Interviewer: What surface does this binder cover?

Designer: A helical face of tubulin-specific chaperone A from Oomycota. One part is rich in arginine and lysine, while the other mixes acidic residues with tyrosines and a methionine. A 67-residue minibinder lays two helices across it. Every structure and outcome here is a computed prediction, untested by experiment.

Interviewer: The target sequence is: MTERQFKIKVGTLRRVKKDLEYYAKEHQTQQAKIDKMRADGKDDYDIRKQEEVLVETETMLPDCQTRLKEAATDVSNFIDAHKDEVEPLESFKEAQELLAAIQ

The starting binder, our first reference, is: QSNMTRSEKDREFLESLKIRFSRLEFYFKRLAALDGDDEADEAEDILDSIIEIVAEIVNFIKKFLAQ

Computed backbone of the complex, before any changes:
Amino acid sequence: MTERQFKIKVGTLRRVKKDLEYYAKEHQTQQAKIDKMRADGKDDYDIRKQEEVLVETETMLPDCQTRLKEAATDVSNFIDAHKDEVEPLESFKEAQELLAAIQ
Amino acid sequence: QSNMTRSEKDREFLESLKIRFSRLEFYFKRLAALDGDDEADEAEDILDSIIEIVAEIVNFIKKFLAQ
């Protein structure tokens, strides 16, 4: 039960971290595309449609950052409470790498 | 008791629900972009994320209806 609970929490942290990285990369890509469209003199309507995509990504970033903080805290608290049980698990190395990378 | 009108509660619920569906749509886009067998581990992670967000959406709706 403890091992399964730990694996689930580490999996959630891994996926939320990937989500944040993907949103941040997508935001940069979307901004660069808009900048290029403006430099190329593209139609205002097309630029506005692309800006709507950017706004959607920007809405998702604060949500994802909150979920990351919560997932990282949840993993850290579980380790503190169950240290002897989780330290020998394969997922423990992944958890430490994920937590270190978030810093 | 609550300082919010029924109309304001409904609006906040819908806005919050839209964010959750945007997360689900985002996972669909990522899943659709994968190239079959070469990315099976990534597909599994995305499907796990879909399972999580679907469960979250269901619980979110249930909590709203219980008010």

What does E42→K do in the binder's second helix?

Designer: Predicted binding is reduced. E42 forms a salt bridge with target K18, and the mutant has no reliable placement on the target. Facing one lysine with another probably turns attraction into repulsion.

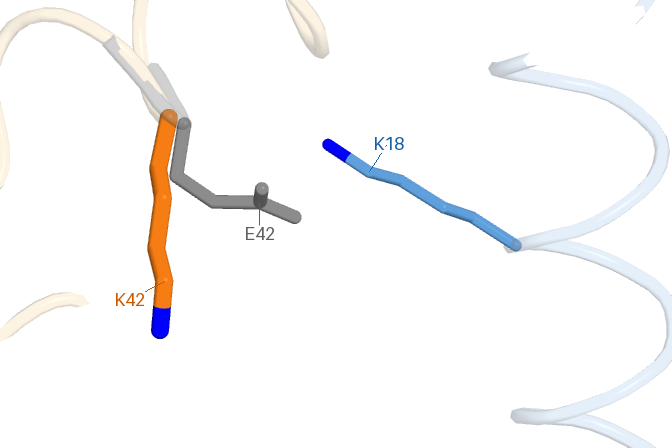
E42→K overlaid on the reference pose near target K18, with the old side chain gray, the new one orange and the target blue. Only one of the repeated predictions is pictured each time, with dashes for its possible hydrogen bonds; the discussion ignores those that don't recur across predictions.

Interviewer: And F26→Y, in the first helix?

Designer: That swap is expected to reduce affinity. F26 rests against target Y23, but with tyrosine the binding arrangement becomes uncertain. There may be little room for the added hydroxyl.

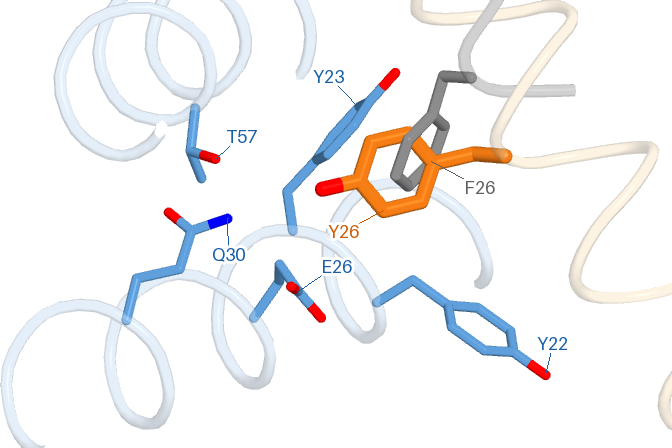
F26→Y with target Y22, Y23, E26, Q30 and T57.

Interviewer: What about R30→Q, a turn further along?

Designer: Predicted binding is greatly reduced. R30 pairs with target D19 and lies against target Y22. Glutamine is shorter and neutral, so it cannot supply that salt bridge, which may be why no dependable complex emerges.

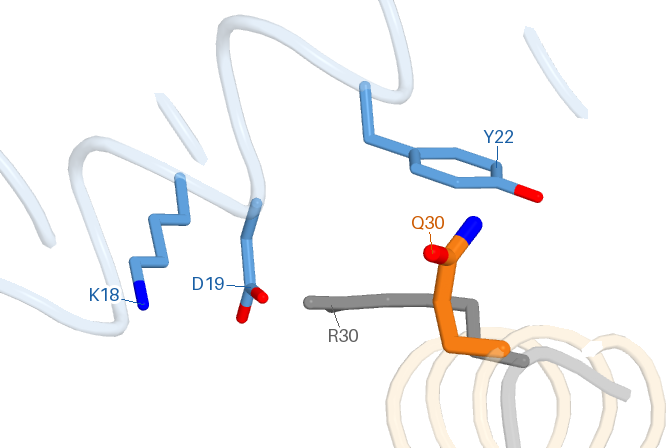
R30→Q overlaid on the reference pose, with target K18, D19 and Y22.

Interviewer: How does S49→E fare in the second helix?

Designer: It is expected to reduce affinity sharply. S49 hydrogen-bonds to target R15, whereas the mutant cannot be placed with confidence. Glutamate might seem a natural partner for arginine, but perhaps it is too large for this spot.

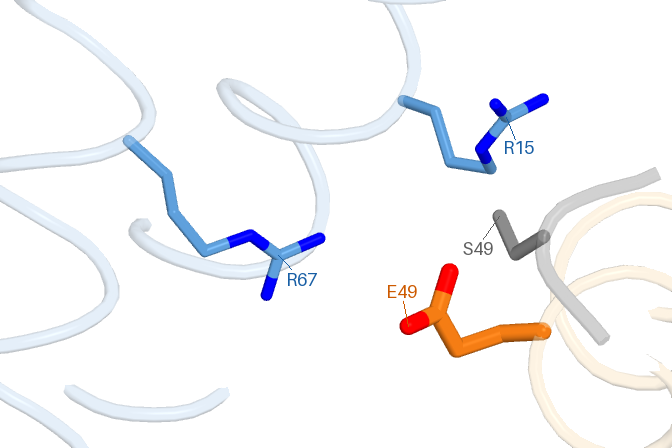
S49→E with target R15 and R67.

Interviewer: And nearby E52→R?

Designer: Predicted binding is much reduced. E52 makes a hydrogen bond to target T12 and a salt bridge to target R15. Arginine leaves the docking unresolved, plausibly because it brings positive charge to an already positive patch.

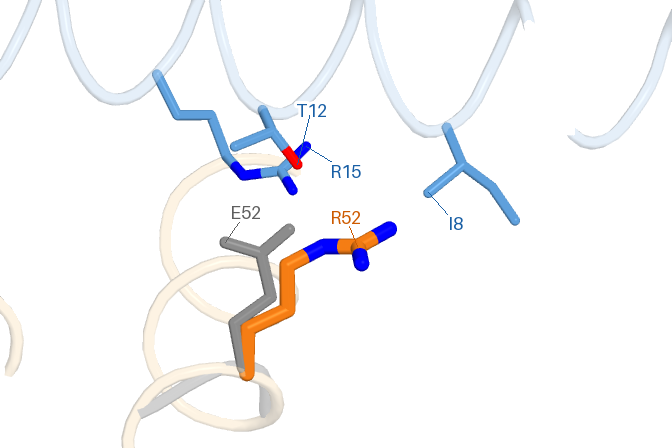
E52→R overlaid on the reference pose, with target I8, T12 and R15.

Interviewer: Back in the first helix, what does R23→L do?

Designer: It is expected to reduce affinity. Binder R23 leans on target M60 and R67, despite sharing the latter's charge. Leucine removes that repulsion yet gives no trustworthy pose, so arginine's long reach may provide useful packing.

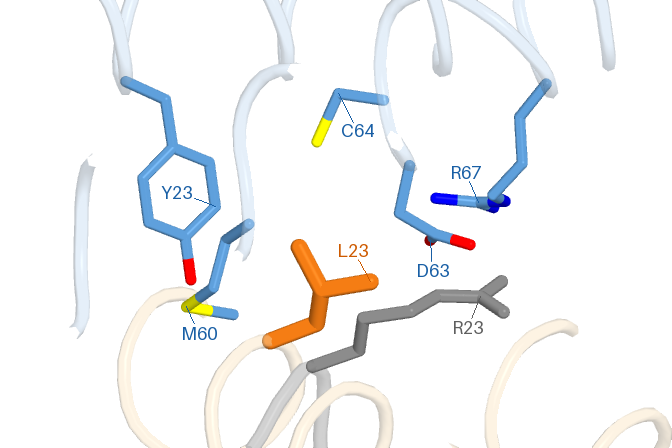
R23→L with target Y23, M60, D63, C64 and R67.

Interviewer: What happens with R30→V?

Designer: Predicted binding is strongly reduced, and the mutant's position is uncertain. Valine cannot replace the salt bridge to target D19 and probably falls short of target Y22. Together with glutamine, it suggests a need for length and positive charge.

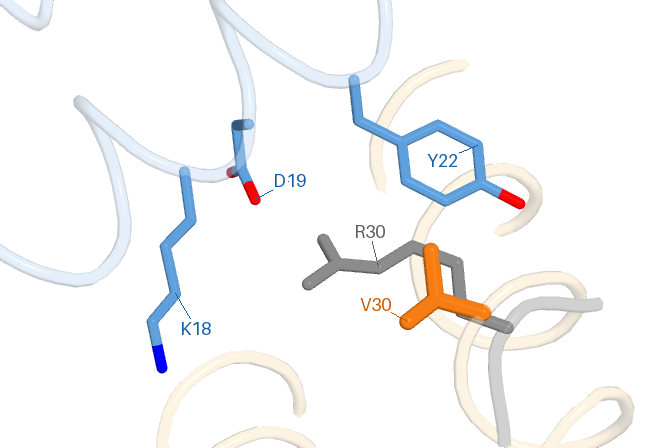
R30→V overlaid on the reference pose, with target K18, D19 and Y22.

Interviewer: And F26→G?

Designer: This swap is expected to enhance affinity greatly, and the mutant becomes the reference. Where phenylalanine presses against target Y23, glycine only grazes it, so the contacts alone don't explain the gain. Since the larger tyrosine does worse than phenylalanine, one inference is that bulk here keeps the helix from settling onto the target.

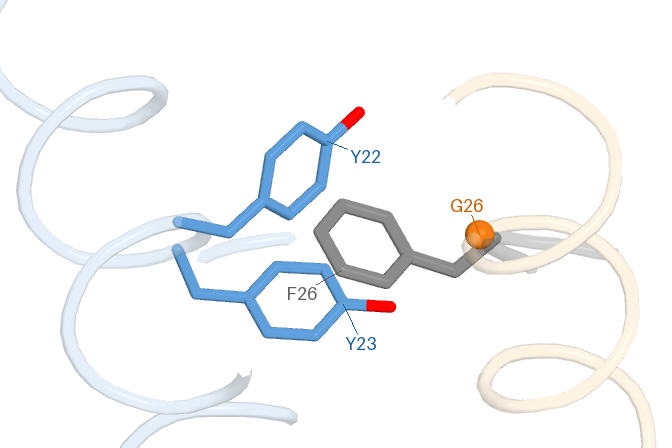
F26→G with target Y22 and Y23.

Interviewer: With G26 in place, what does E52→I do?

Designer: Predicted binding is greatly reduced. The salt bridge to target R15 gives way to a glancing contact. Binder D48 and S49 also lose their hold on R15, and binder Y27 loses a hydrogen bond to target R67. As with the arginine swap, removing this carboxylate seems to unsettle the wider interface.

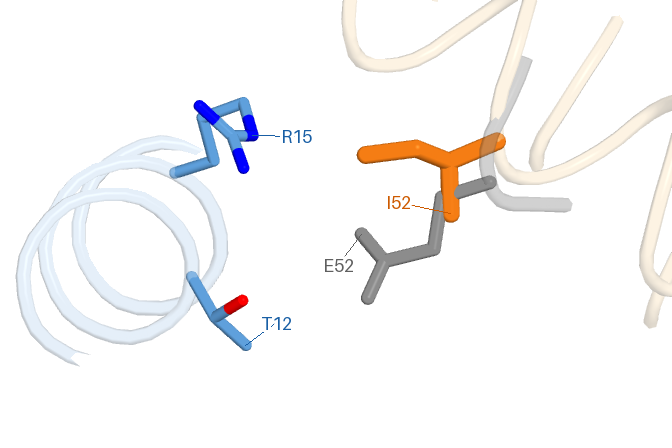
E52→I with target T12 and R15.

Interviewer: What about S49→W?

Designer: A large reduction in affinity is expected. Serine's hydrogen bond to target R15 is traded for a bulky ring, and no convincing pose remains. Both glutamate and tryptophan are bigger than serine, which points to limited space.

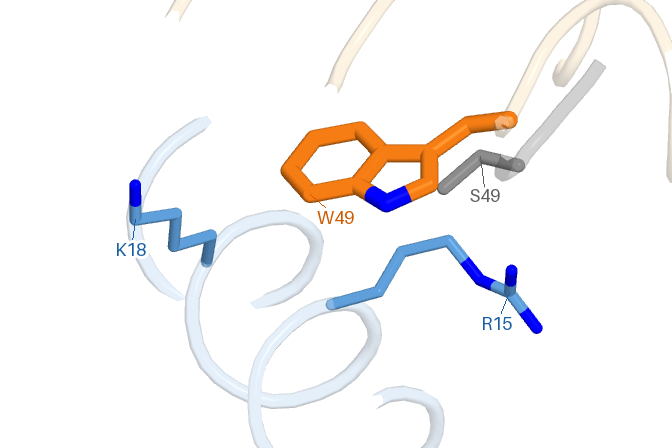
S49→W with target R15 and K18.

Interviewer: How does R23→Y fare?

Designer: Predicted binding is improved, so Y23 joins G26 in the reference. The tyrosine keeps the packing against target M60 and R67 without the charge conflict, and adds contact with the target's Y23, D63 and C64. It also hydrogen-bonds to D63 and the backbone of C64. A ring with a polar tip appears to suit this partly greasy, partly polar site.

Elsewhere, the backbone of binder S22 gains a hydrogen bond to target Y23, while binder E25 comes near the similarly charged target E56. The hydrogen bonds from binder Y27 to target R67 and from binder S49 to target R15 disappear, so neither looks essential.

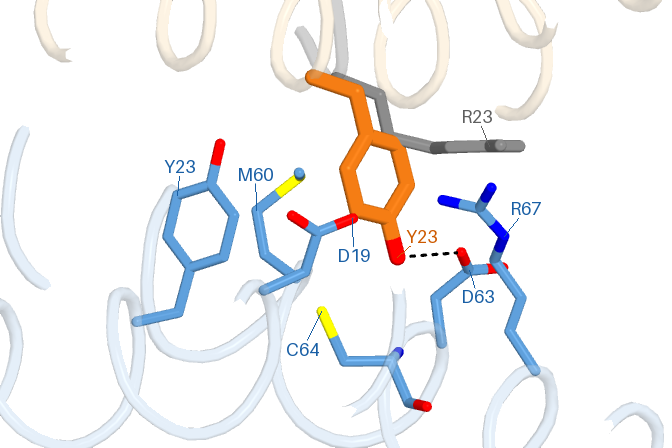
R23→Y with target D19, Y23, M60, D63, C64 and R67.

Interviewer: And Y27→R, on the same helix?

Designer: It is expected to reduce affinity severely. Y27 sits against target D19 and hydrogen-bonds to it. Arginine could in principle pair with that aspartate, but the mutant finds no clear binding position. Repulsion from target R15 and R67 may contribute.

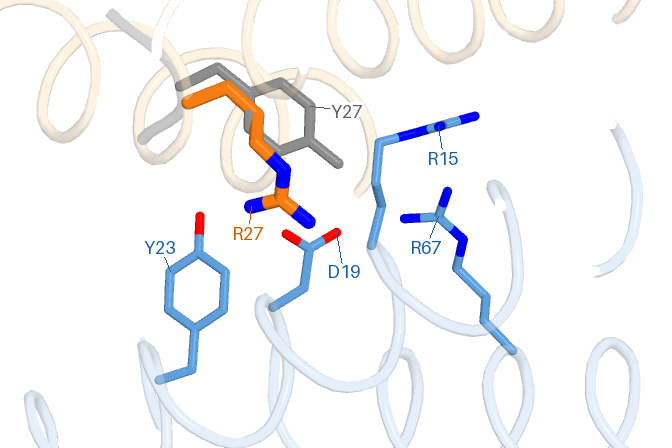
Y27→R overlaid on the reference pose, with target R15, D19, Y23 and R67.

Interviewer: What about the opposite charge, Y27→E?

Designer: Predicted binding is again greatly reduced, with no reliable placement. Glutamate would put negative charge where tyrosine donates a hydrogen bond to target D19. With both charges faring badly, the position seems to favor a neutral ring that can both pack and bond.

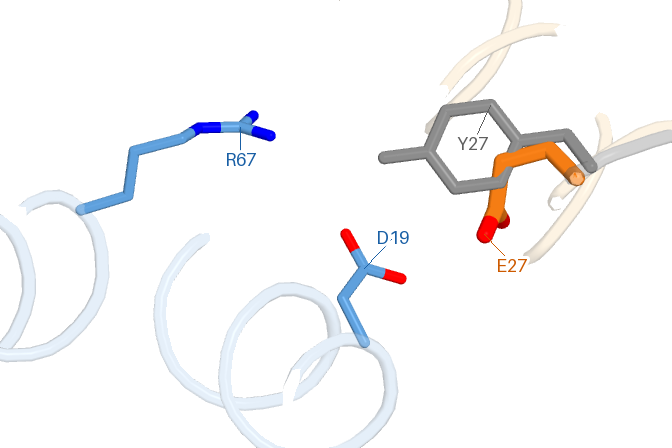
Y27→E overlaid on the reference pose, with target D19 and R67.

Interviewer: What does S22→K do in the first helix?

Designer: It is expected to enhance affinity, and the reference now carries K22, Y23 and G26. Serine's hydrogen bond to target E56 becomes a salt bridge, while the packing against target M60 and the backbone bond to target Y23 persist. Binder E25 no longer sits close to target E56, and binder E42 gains packing against target K18. Better charge matching around that target glutamate is a likely reason.

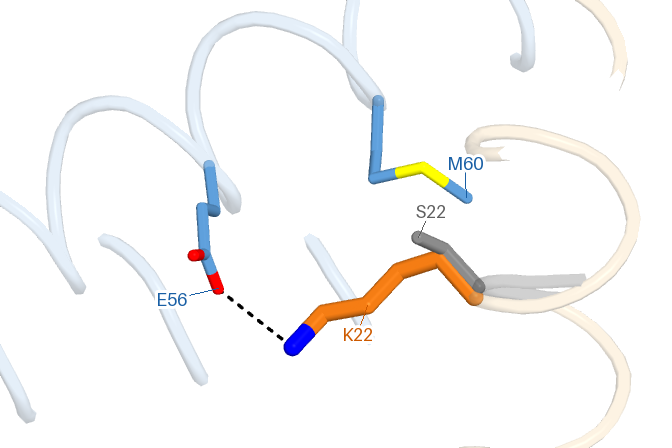
S22→K with target E56 and M60.

Interviewer: What if the binder gets its arginine back, with Y23→R?

Designer: Predicted binding is reduced. Arginine retains only target M60 and R67 as packing partners, gives up the hydrogen bonds to target D63 and C64, and restores the charge conflict. Binder K22 also loses its backbone bond to target Y23. Tyrosine's advantage thus holds with lysine beside it.

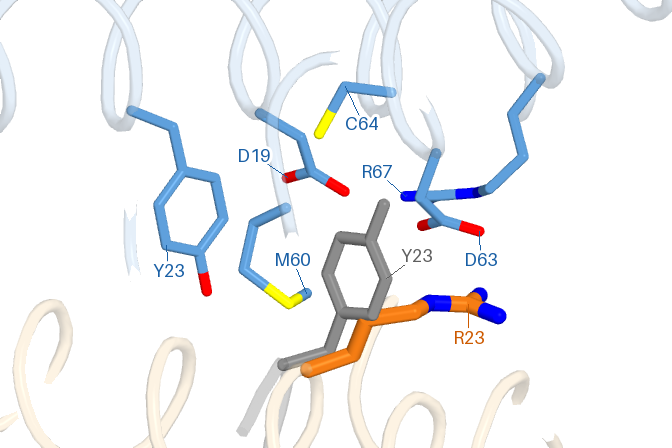
Binder Y23→R with target D19, Y23, M60, D63, C64 and R67.

Interviewer: And D41→Q, in the second helix?

Designer: Predicted binding is essentially unchanged, and the reference keeps D41. Neither side chain makes lasting contact with the target. A salt bridge between binder D45 and target R15 drops out at no apparent cost.

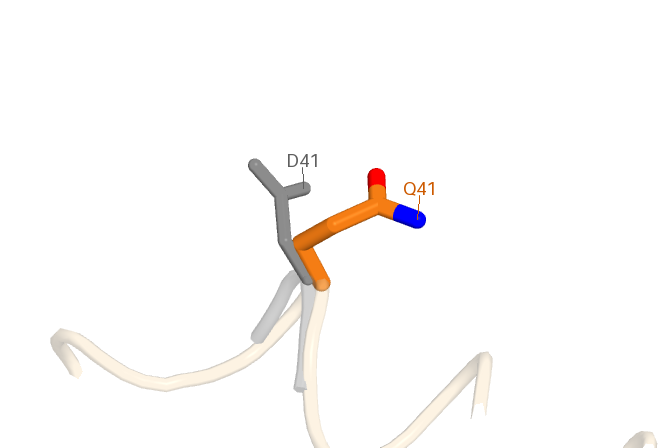
D41→Q, with no target residue close enough to be drawn.

Interviewer: How about Y23→L in the binder?

Designer: That is expected to reduce affinity. Leucine still meets target Y23 and M60, but loses target D19, D63, C64 and R67, and its side chain cannot hydrogen-bond. The salt bridge from binder E56 to target R67 goes too. As with the earlier leucine mutant, hydrophobicity alone seems insufficient here.

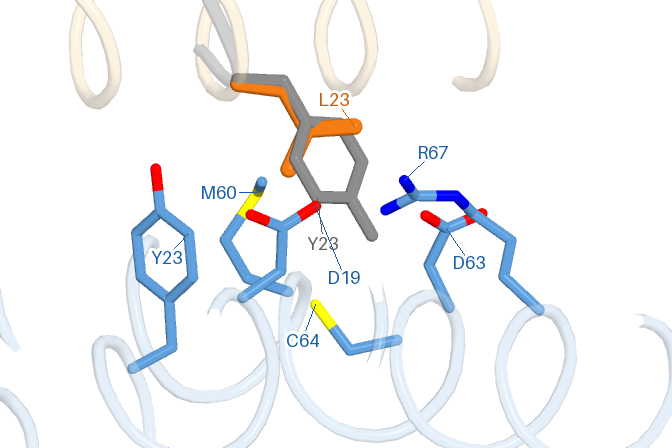
Binder Y23→L with target D19, Y23, M60, D63, C64 and R67.

Interviewer: Which design comes out best overall?

Designer: The one combining S22→K, R23→Y and F26→G. Its predicted binding is greatly improved over the start, and its interface is modelled with confidence.

Its sequence is: QSNMTRSEKDREFLESLKIRFKYLEGYFKRLAALDGDDEADEAEDILDSIIEIVAEIVNFIKKFLAQ

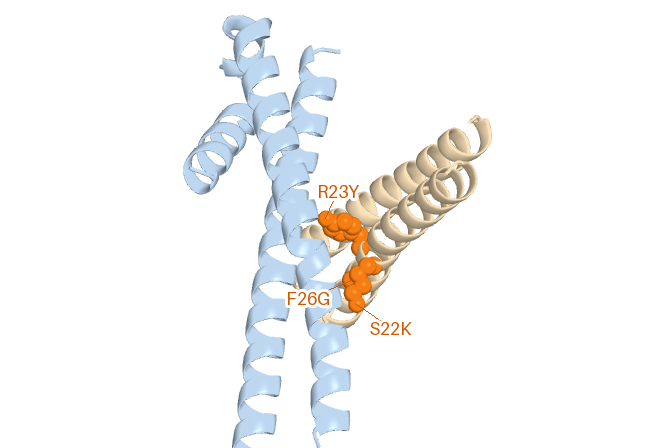
The final complex, with the target pale blue, the binder pale orange and the side chains that differ from the start as orange spheres.

Interviewer: So what does this target want from a binder?

Designer: The predictions favor an acidic second helix facing the target's basic patch. Binder E42, D45, D48 and E52 form salt bridges across target R14, R15 and K18, and binder E56 reaches target R67. Avoid reversing the charge at binder position 42, removing the acid at 52 or putting a large side chain at 49.

On the binder's first helix, they favor lysine at 22 to pair with target E56, and tyrosine at 23 to pack around target M60 and hydrogen-bond to target D63 and C64. Target D19 is best met by a tyrosine at 27 and a long, positive arginine at 30. Position 26 does better with glycine than with either ring tried. Avoid leucine or arginine at 23, a charge at 27, and shorter neutral side chains at 30.